The target was a PqqD family peptide modification chaperone from Lactobacillaceae, or possibly one domain of it.

Target sequence: MRKQKAEVDLNQLIFAKVPEVKFQLKAGQVTIIRPQDHWIQRFFRRLHVRIPAESKLTLDDYGSFVFRHVNGQRSVYQIGQALAAEYDETNDYLYERLLVYLNHLEQTEHLIKRVTD

Starting binder sequence: DNDFAALLSADNLEEAYREIQAKLRGIFREHPEAKEEAARQLANKIFREGGKMTRRQLELMLELYYWVFSQ

Folding the sequences together gives this model.
């Protein structure tokens, strides 16, 4: 039903980094720096323990690669082609896996946003 | 966490899927905040390990991810 049209839709899906997201690059690896969760701070404050106001999330090499390639101009198709070339991926489900990860970065981690017309 | 590994090692994938889904449904009823962590673990496992899964294992993992996300 939609088997052949999925590739065309992938060229129309574009993501950009959320501008407020802070991150560091070290040897291609991305570390996200963001505010510490309020409930965590409240919990440790009740135990009289001080914790940092910011937390760090270090992405692995695959996640770092994807995050680096999200720039508001590359489509999901282009990111997948770059990923396949870098890691020699030949799995038929590469784009399904990539879409799940991009959805995760957007909907769960709030690090990227889909670009809409 | 360990329940997702069971799906990858089960002799009967369909039964393992139903058991994981039922267990998660109960957990989410008691602890709705667990949905985010489950989605995170599934997304990372699918992306990182999907190339080592059989086609059927990956299909069920994808279905589970979208089911968790829809809860």
């Amino acid at each position: 039903m939609r088997k052949q049209k999925a590739e065309v839709d992938l060229n129309q899906l574009i993501f950009a980094k959320v501008p407020e997201v802070k991150f560091q690059l070290k040897a291609g690896q991305v570390t996200i720096i963001r505010p510490q969760d309020h409930w965590i701070q409240r919990f440790f404050r009740r135990l009289h323990v001080r914790i940092p106001a910011e937390s760090k999330l270090t992405l692995d090499d695959y996640g770092s690669f994807v995050f680096r390639h999200v720039n508001g101009q590359r489509s999901v198709y282009q990111i997948g082609q770059a990923l396949a070339a870098e890691y020699d991926e030949t799995n038929d489900y590469l784009y399904e896996r990539l879409l799940v990860y991009l959805n995760h970065l957007e909907q769960t981690e709030h690090l990227i946003k889909r670009v809409t017309d | 966490d360990n329940d997702f590994a069971a799906l990858l090692s089960a002799d009967n994938l369909e039964e393992a899927y139903r058991e994981i889904q039922a267990k998660l449904r109960g957990i989410f009823r008691e602890h709705p905040e667990a949905k985010e962590e489950a989605a995170r673990q599934l997304a990372n496992k699918i992306f990182r390990e999907g190339g080592k899964m059989t086609r059927r294992q990956l299909e069920l993992m994808l279905e589970l991810y979208y089911w968790v996300f829809s809860q």

All structures, and all judgements of whether a substitution helped, harmed or preserved binding, were computed rather than measured.

The first variant carried R55Y, in helix 4 of the binder, and its modelled interaction was weaker than that of the starting design. The arginine had rested against target Y93. Tyrosine kept that contact and added a hydrogen bond to it, while binder I46 gained contact with target V100. These gains did not explain the decline, although the loss of a positive charge may have mattered.

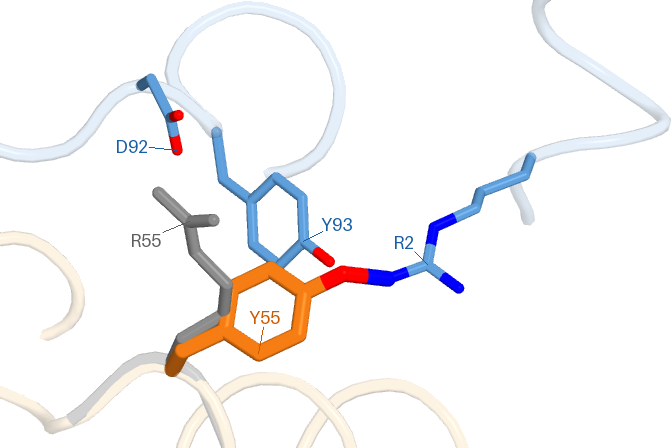
R55Y is shown with target R2, D92 and Y93, with the old side chain in gray, the new one in orange and target residues in blue. Dashes in these pictures mark polar contacts in a single prediction; the discussion ignores those that don't recur across predictions.

With A43N, in helix 3, the binder was far less likely to bind, by the model. The alanine had sat against target H104, whereas the asparagine variant could not be placed reliably on the target. A plausible inference was that this position had too little room for a larger, polar amide group.

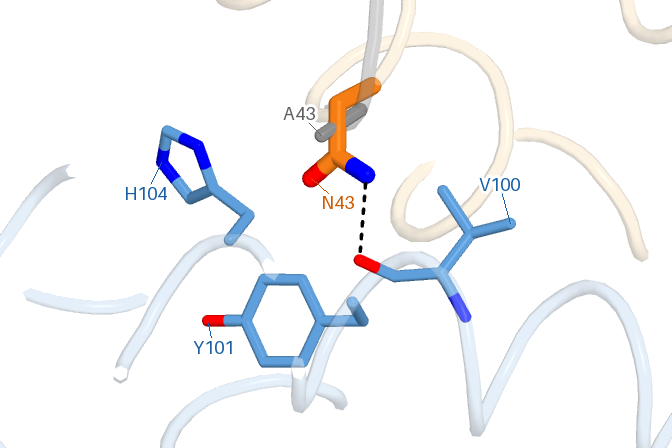
A43N is shown beside target V100, Y101 and H104.

Pairing R40T in helix 3 with E59I in helix 4 made the modelled interface deteriorate sharply. Threonine still touched target H104 but could not reproduce the arginine's salt bridge to target E109. Isoleucine only grazed target Y93, to which the glutamate had been hydrogen-bonded, and binder Y66 lost contact with target V100. Either missing polar interaction could have been costly, but their effects were not separated.

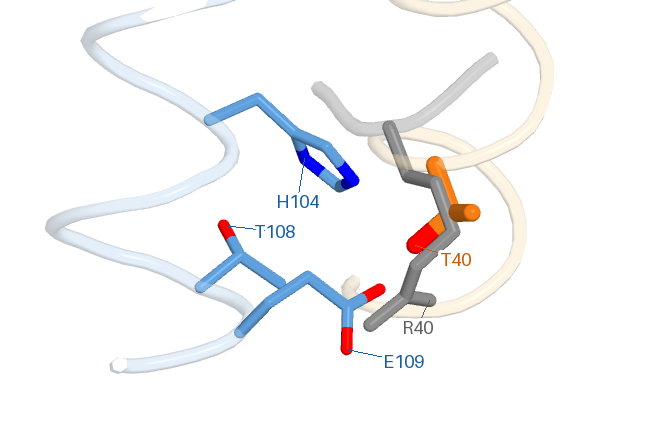
R40T appears with target H104, T108 and E109.

F47Y and R48I, at adjacent positions in helix 3, were together expected to reduce affinity greatly. Binder F47 had nestled among target Y62, V66, L83, R97, L98 and Y101, and binder R48 had formed a salt bridge with target D60. No dependable complex emerged for the variant. Burying a hydroxyl in a largely hydrophobic pocket and removing a charge pair were both possible causes.

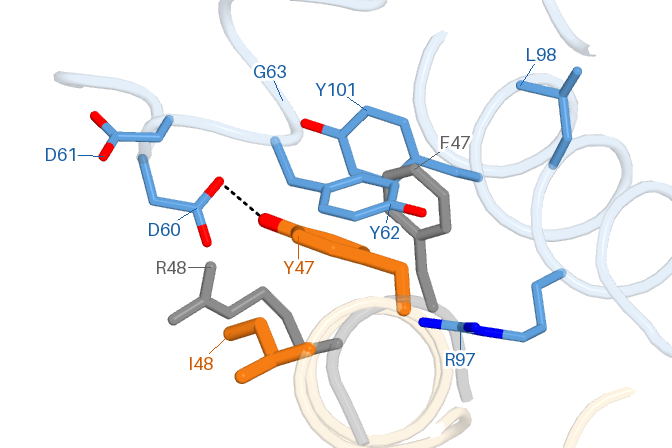
F47Y and R48I are drawn among target D60, D61, Y62, G63, R97, L98 and Y101.

F47A alone left the modelled interaction about as strong as before, and the starting design remained the current lead. Alanine kept the backbone hydrogen bond to target R97 and still touched Y62 and Y101, but no longer reached V66, L83 or L98. Binder L58 also lost contact with target R97. New contacts from binder R55 to target D92 and from binder L62 to target V100 may have offset these losses.

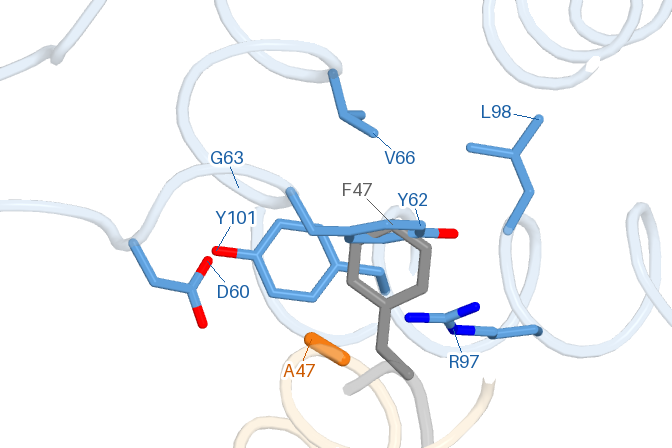
F47A is shown with target D60, Y62, G63, V66, R97, L98 and Y101.

The helix 3 substitution I46E was far inferior by the score. Isoleucine had lain against target R97 and made a backbone hydrogen bond to it. Although glutamate can pair with arginine, the model found no convincing bound arrangement. This suggested that the position needed nonpolar packing more than an opposite charge.

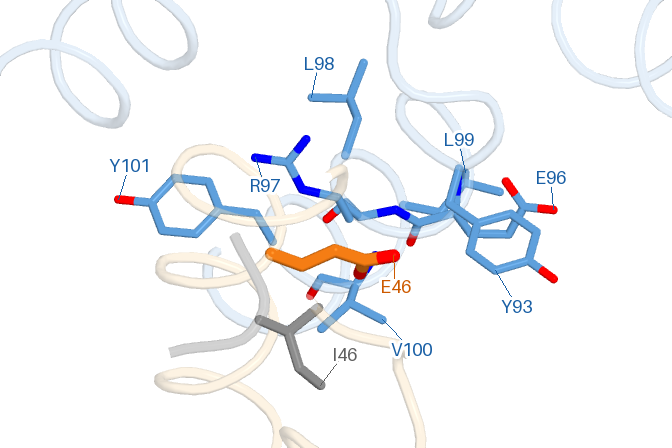
I46E, overlaid on the earlier design's pose, is shown with target Y93, E96, R97, L98, L99, V100 and Y101.

R55L, in helix 4, made the modelled interaction much weaker. Leucine lay against target Y93 as arginine had, so the contacts offered no explanation. Taken with R55Y, the result hinted that covering the target's ring was insufficient, and that the charge or long polar reach of arginine contributed something more.

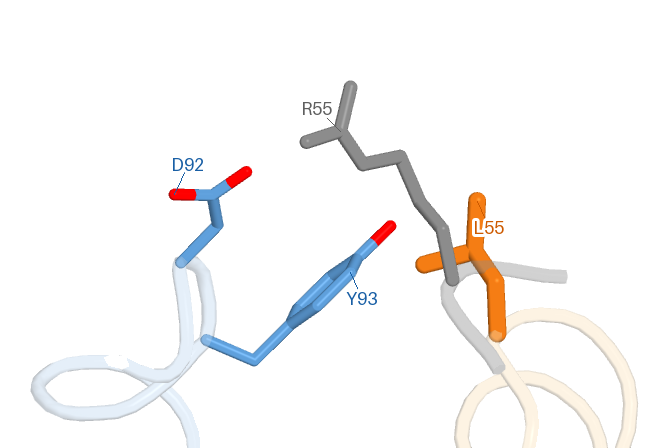
R55L appears beside target D92 and Y93.

A39L, in helix 3, was expected to enhance affinity, and this variant became the current lead. Alanine had only brushed target T108, while leucine made glancing contact with both T108 and H104. The longer side chain may have helped by extending toward the target helix, though such faint contacts were thin evidence for a mechanism.

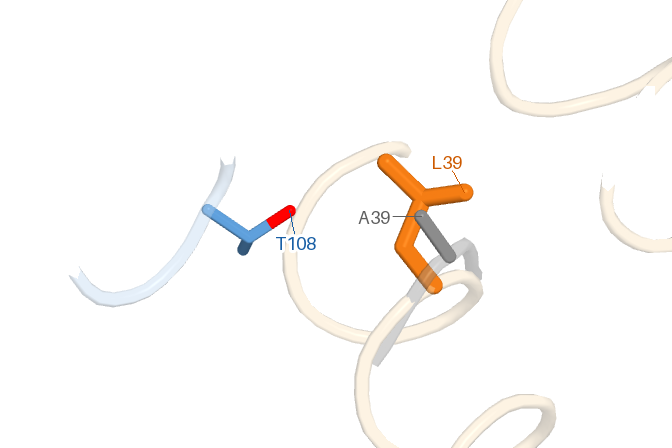
A39L is drawn with target T108.

N2F, in a loop near the binder's N terminus, was combined with L39E, and the modelled interface improved. Both substitutions were carried forward. Binder position 2 had no stable contact with the target before or after. The glutamate, however, settled against target T108 and hydrogen-bonded to it, and binder Y65 gained a hydrogen bond to the backbone of target H104. A carboxylate suits a threonine hydroxyl, which made L39E the easier change to rationalize, but neither substitution was tested alone.

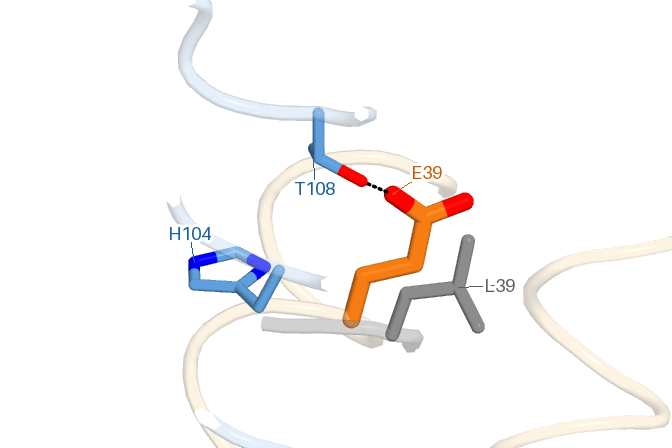
L39E is shown with target H104 and T108.

I46W made the new lead far less likely to bind, by the model. The helix 3 isoleucine had fitted against target R97 and V100, with its backbone hydrogen bond to R97, but with tryptophan the binder's placement became uncertain. The indole was probably too bulky. Together with I46E, this pointed to a requirement for shape as well as hydrophobicity.

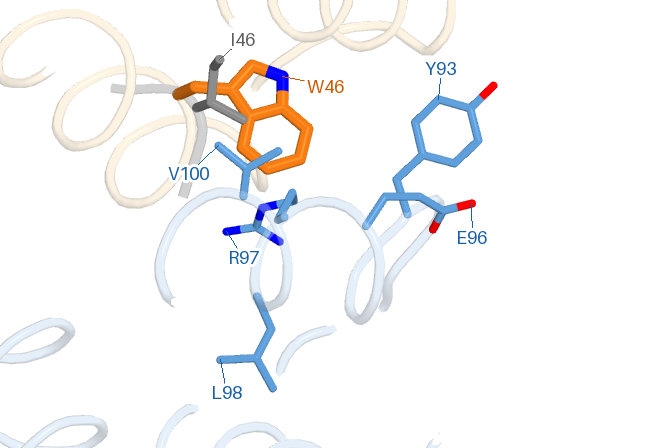
I46W is drawn among target Y93, E96, R97, L98 and V100.

A variant with both A43L and F47Y in helix 3 was far inferior to the current lead by the score. It yielded no trustworthy pose, so the fate of the contacts with target H104 and the pocket around Y62 and Y101 was unknown. Both substitutions enlarged a residue already touching the target, making crowding a reasonable guess. Again, F47Y came with a partner and could not be blamed individually.

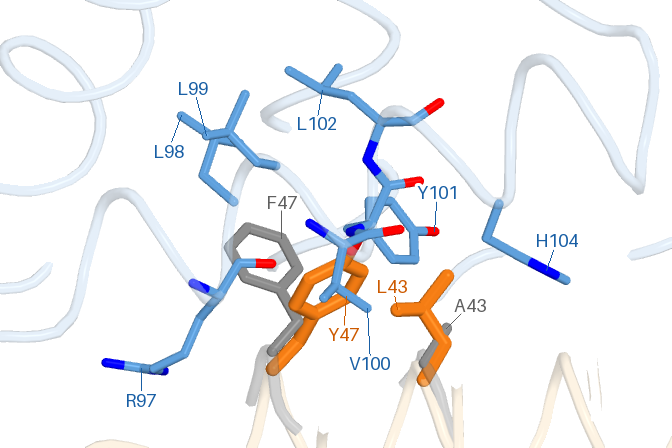
F47Y and A43L, overlaid on the earlier design's pose, appear with target R97, L98, L99, V100, Y101, L102 and H104.

F47A was then tried in the current lead, where the modelled interaction got weaker. As before, alanine retained target Y62, Y101 and the backbone bond to R97 while giving up the rest of the pocket. Binder R55 gained a salt bridge to target D92, binder L62 met target Y93 and E96, and binder R40 no longer sat near the like-charged target R34. However, binder E39 lost its packing against target T108. That contact had been absent from the starting design, which might explain why the same substitution had been neutral there.

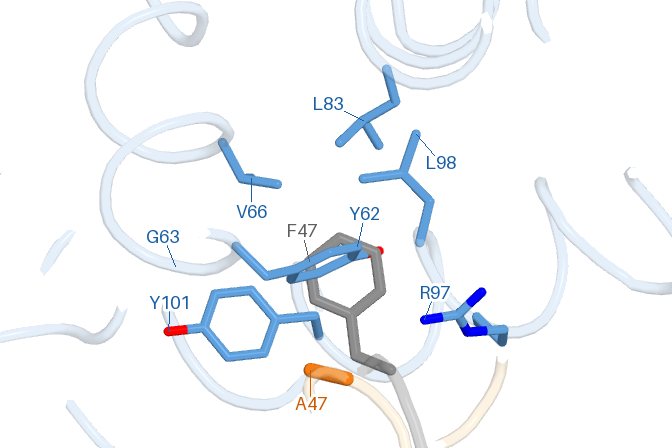
F47A is shown among target Y62, G63, V66, L83, R97, L98 and Y101.

F47L, at the same position, was superior by the score and was adopted into the current lead. Leucine kept the backbone bond to target R97 and lay against Y62, R97 and Y101, without reaching V66, L83 or L98. Binder E39 meanwhile gained packing and a hydrogen bond with target H104. Filling the whole pocket thus appeared unnecessary. A medium-sized aliphatic residue may have preserved more useful packing than alanine while letting helix 3 sit better than phenylalanine did.

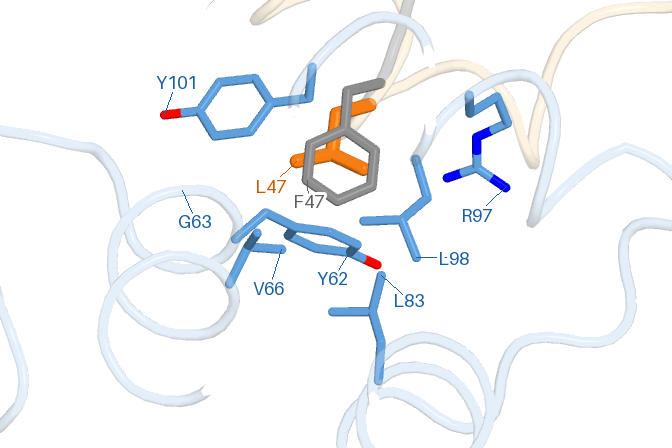
F47L is drawn with target Y62, G63, V66, L83, R97, L98 and Y101.

When E33W in helix 3 was paired with Y65T in helix 4, the modelled interface deteriorated. Binder E33 had only skimmed target W39, and tryptophan made no lasting contact. Binder Y65 had covered target V100 and H104 and hydrogen-bonded to N103 and the H104 backbone, whereas threonine scarcely reached V100. Binder E39 also lost its hold on target H104, and binder R55 its hydrogen bond to target Y93. New contacts from binder A43 to target Y101 and binder F69 to target V100 did not compensate. Losing the tyrosine seemed the likelier cause, but it was not isolated.

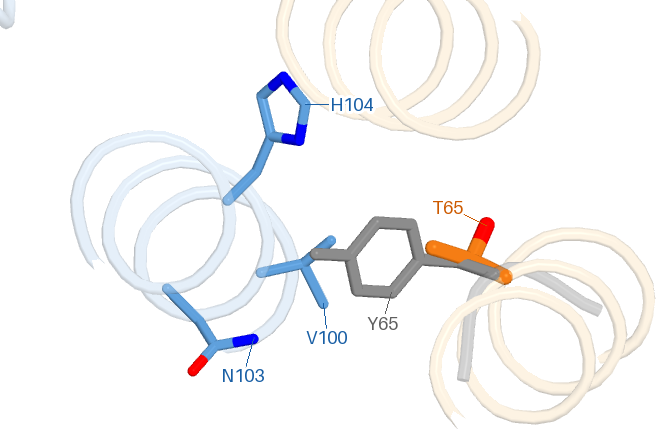
Y65T appears beside target V100, N103 and H104.

F69T, in helix 4, left predicted affinity essentially unchanged and was not kept. Phenylalanine had leaned on target Q107, while threonine found no consistent partner. Binder E39 lost its contacts with target H104, and binder Y65 its bond to that residue's backbone. The neutral result suggested that these interactions, like the ring at binder position 69, were dispensable here.

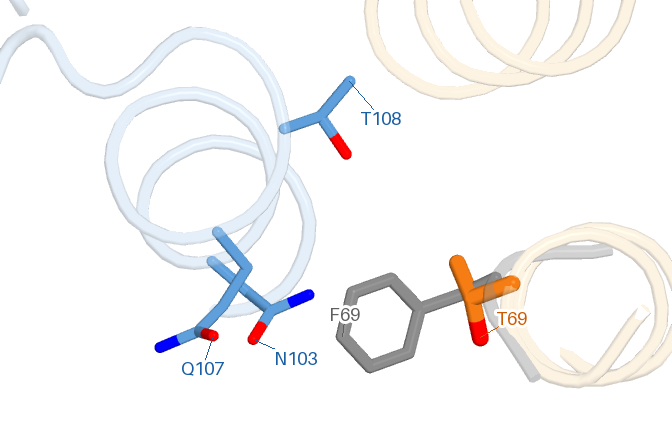
F69T is shown with target N103, Q107 and T108.

With A43S in helix 3, the binder was about as likely to bind, by the model, so the current lead retained alanine. Serine touched target Y101 as well as H104. Target D60 gained a hydrogen bond from binder N44 and a salt bridge from binder R48, while binder E39 lost contact with target H104. Tolerance of serine, set against the result for asparagine, implied that small size mattered more here than strict nonpolarity.

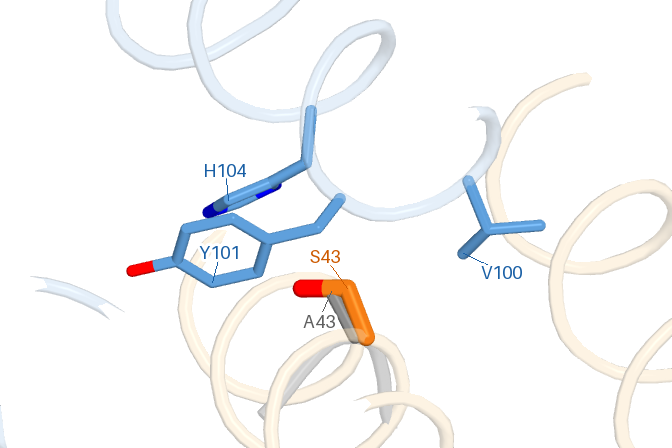
A43S is drawn beside target V100, Y101 and H104.

I46M in helix 3 and Y65F in helix 4 were jointly expected to reduce affinity, and neither was carried forward. Methionine preserved the backbone bond to target R97 but not the packing against it. Phenylalanine still covered target V100 and H104 but, lacking the hydroxyl, lost the hydrogen bonds to N103 and the H104 backbone. Binder Y66 also slipped off target V100, although binder R48 gained a salt bridge to target D60. Either substitution, or both, could have been responsible.

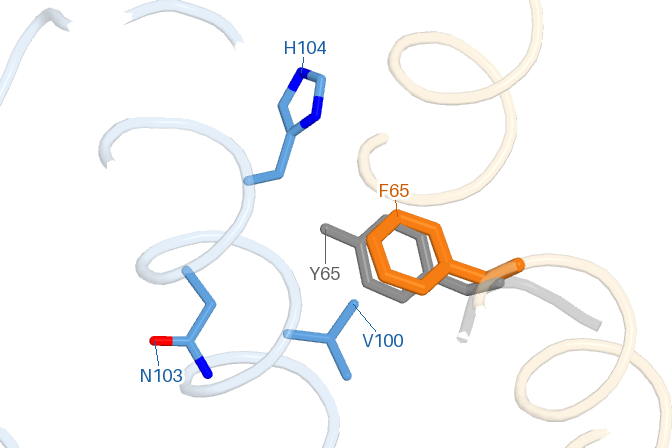
Y65F is shown with target V100, N103 and H104.

The best design overall was the one produced by F47L. It differed from the start by N2F, A39E and F47L, was far superior to it by the score, and had a confidently predicted interface.

Final binder sequence: DFDFAALLSADNLEEAYREIQAKLRGIFREHPEAKEEAERQLANKILREGGKMTRRQLELMLELYYWVFSQ

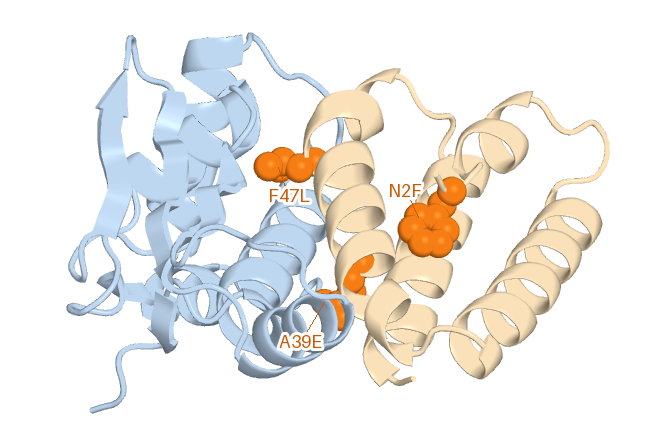
The whole final complex is shown with the target in pale blue, the binder in pale orange and the side chains that differ from the start as orange spheres.

The predictions favored a binder that laid helices 3 and 4 along the target's helical surface from E96 to E109 and its loop residue Y93. On binder helix 3, the preferred arrangement had a small residue at 43 against target H104, isoleucine at 46 against target R97, and leucine at 47 among target Y62, R97 and Y101. Charged side chains flanked this core, though they were only tested in paired substitutions. Binder E39 hydrogen-bonded to target H104 and T108, and binder R40 and R48 formed salt bridges with target E109 and D61, respectively. On helix 4, the model favored arginine at 55 and, on evidence from pairs, glutamate at 59, both facing target Y93, along with tyrosine at 65 to combine packing and hydrogen bonding around target V100, N103 and H104. Binder L58, L62 and Y66 added packing but were never varied, position 69 tolerated threonine, and F2 had no evident interface role.

The clearest things to avoid in the binder, by the predictions, were asparagine and probably other larger residues at 43, an acidic or very bulky residue at 46, and leucine or tyrosine at 55. Alanine at 47 was neutral at best, and tyrosine there appeared only in pairs that fared very poorly. Extra contacts alone did not reliably signal stronger predicted binding, and a substitution tolerated in one design could be costly in another.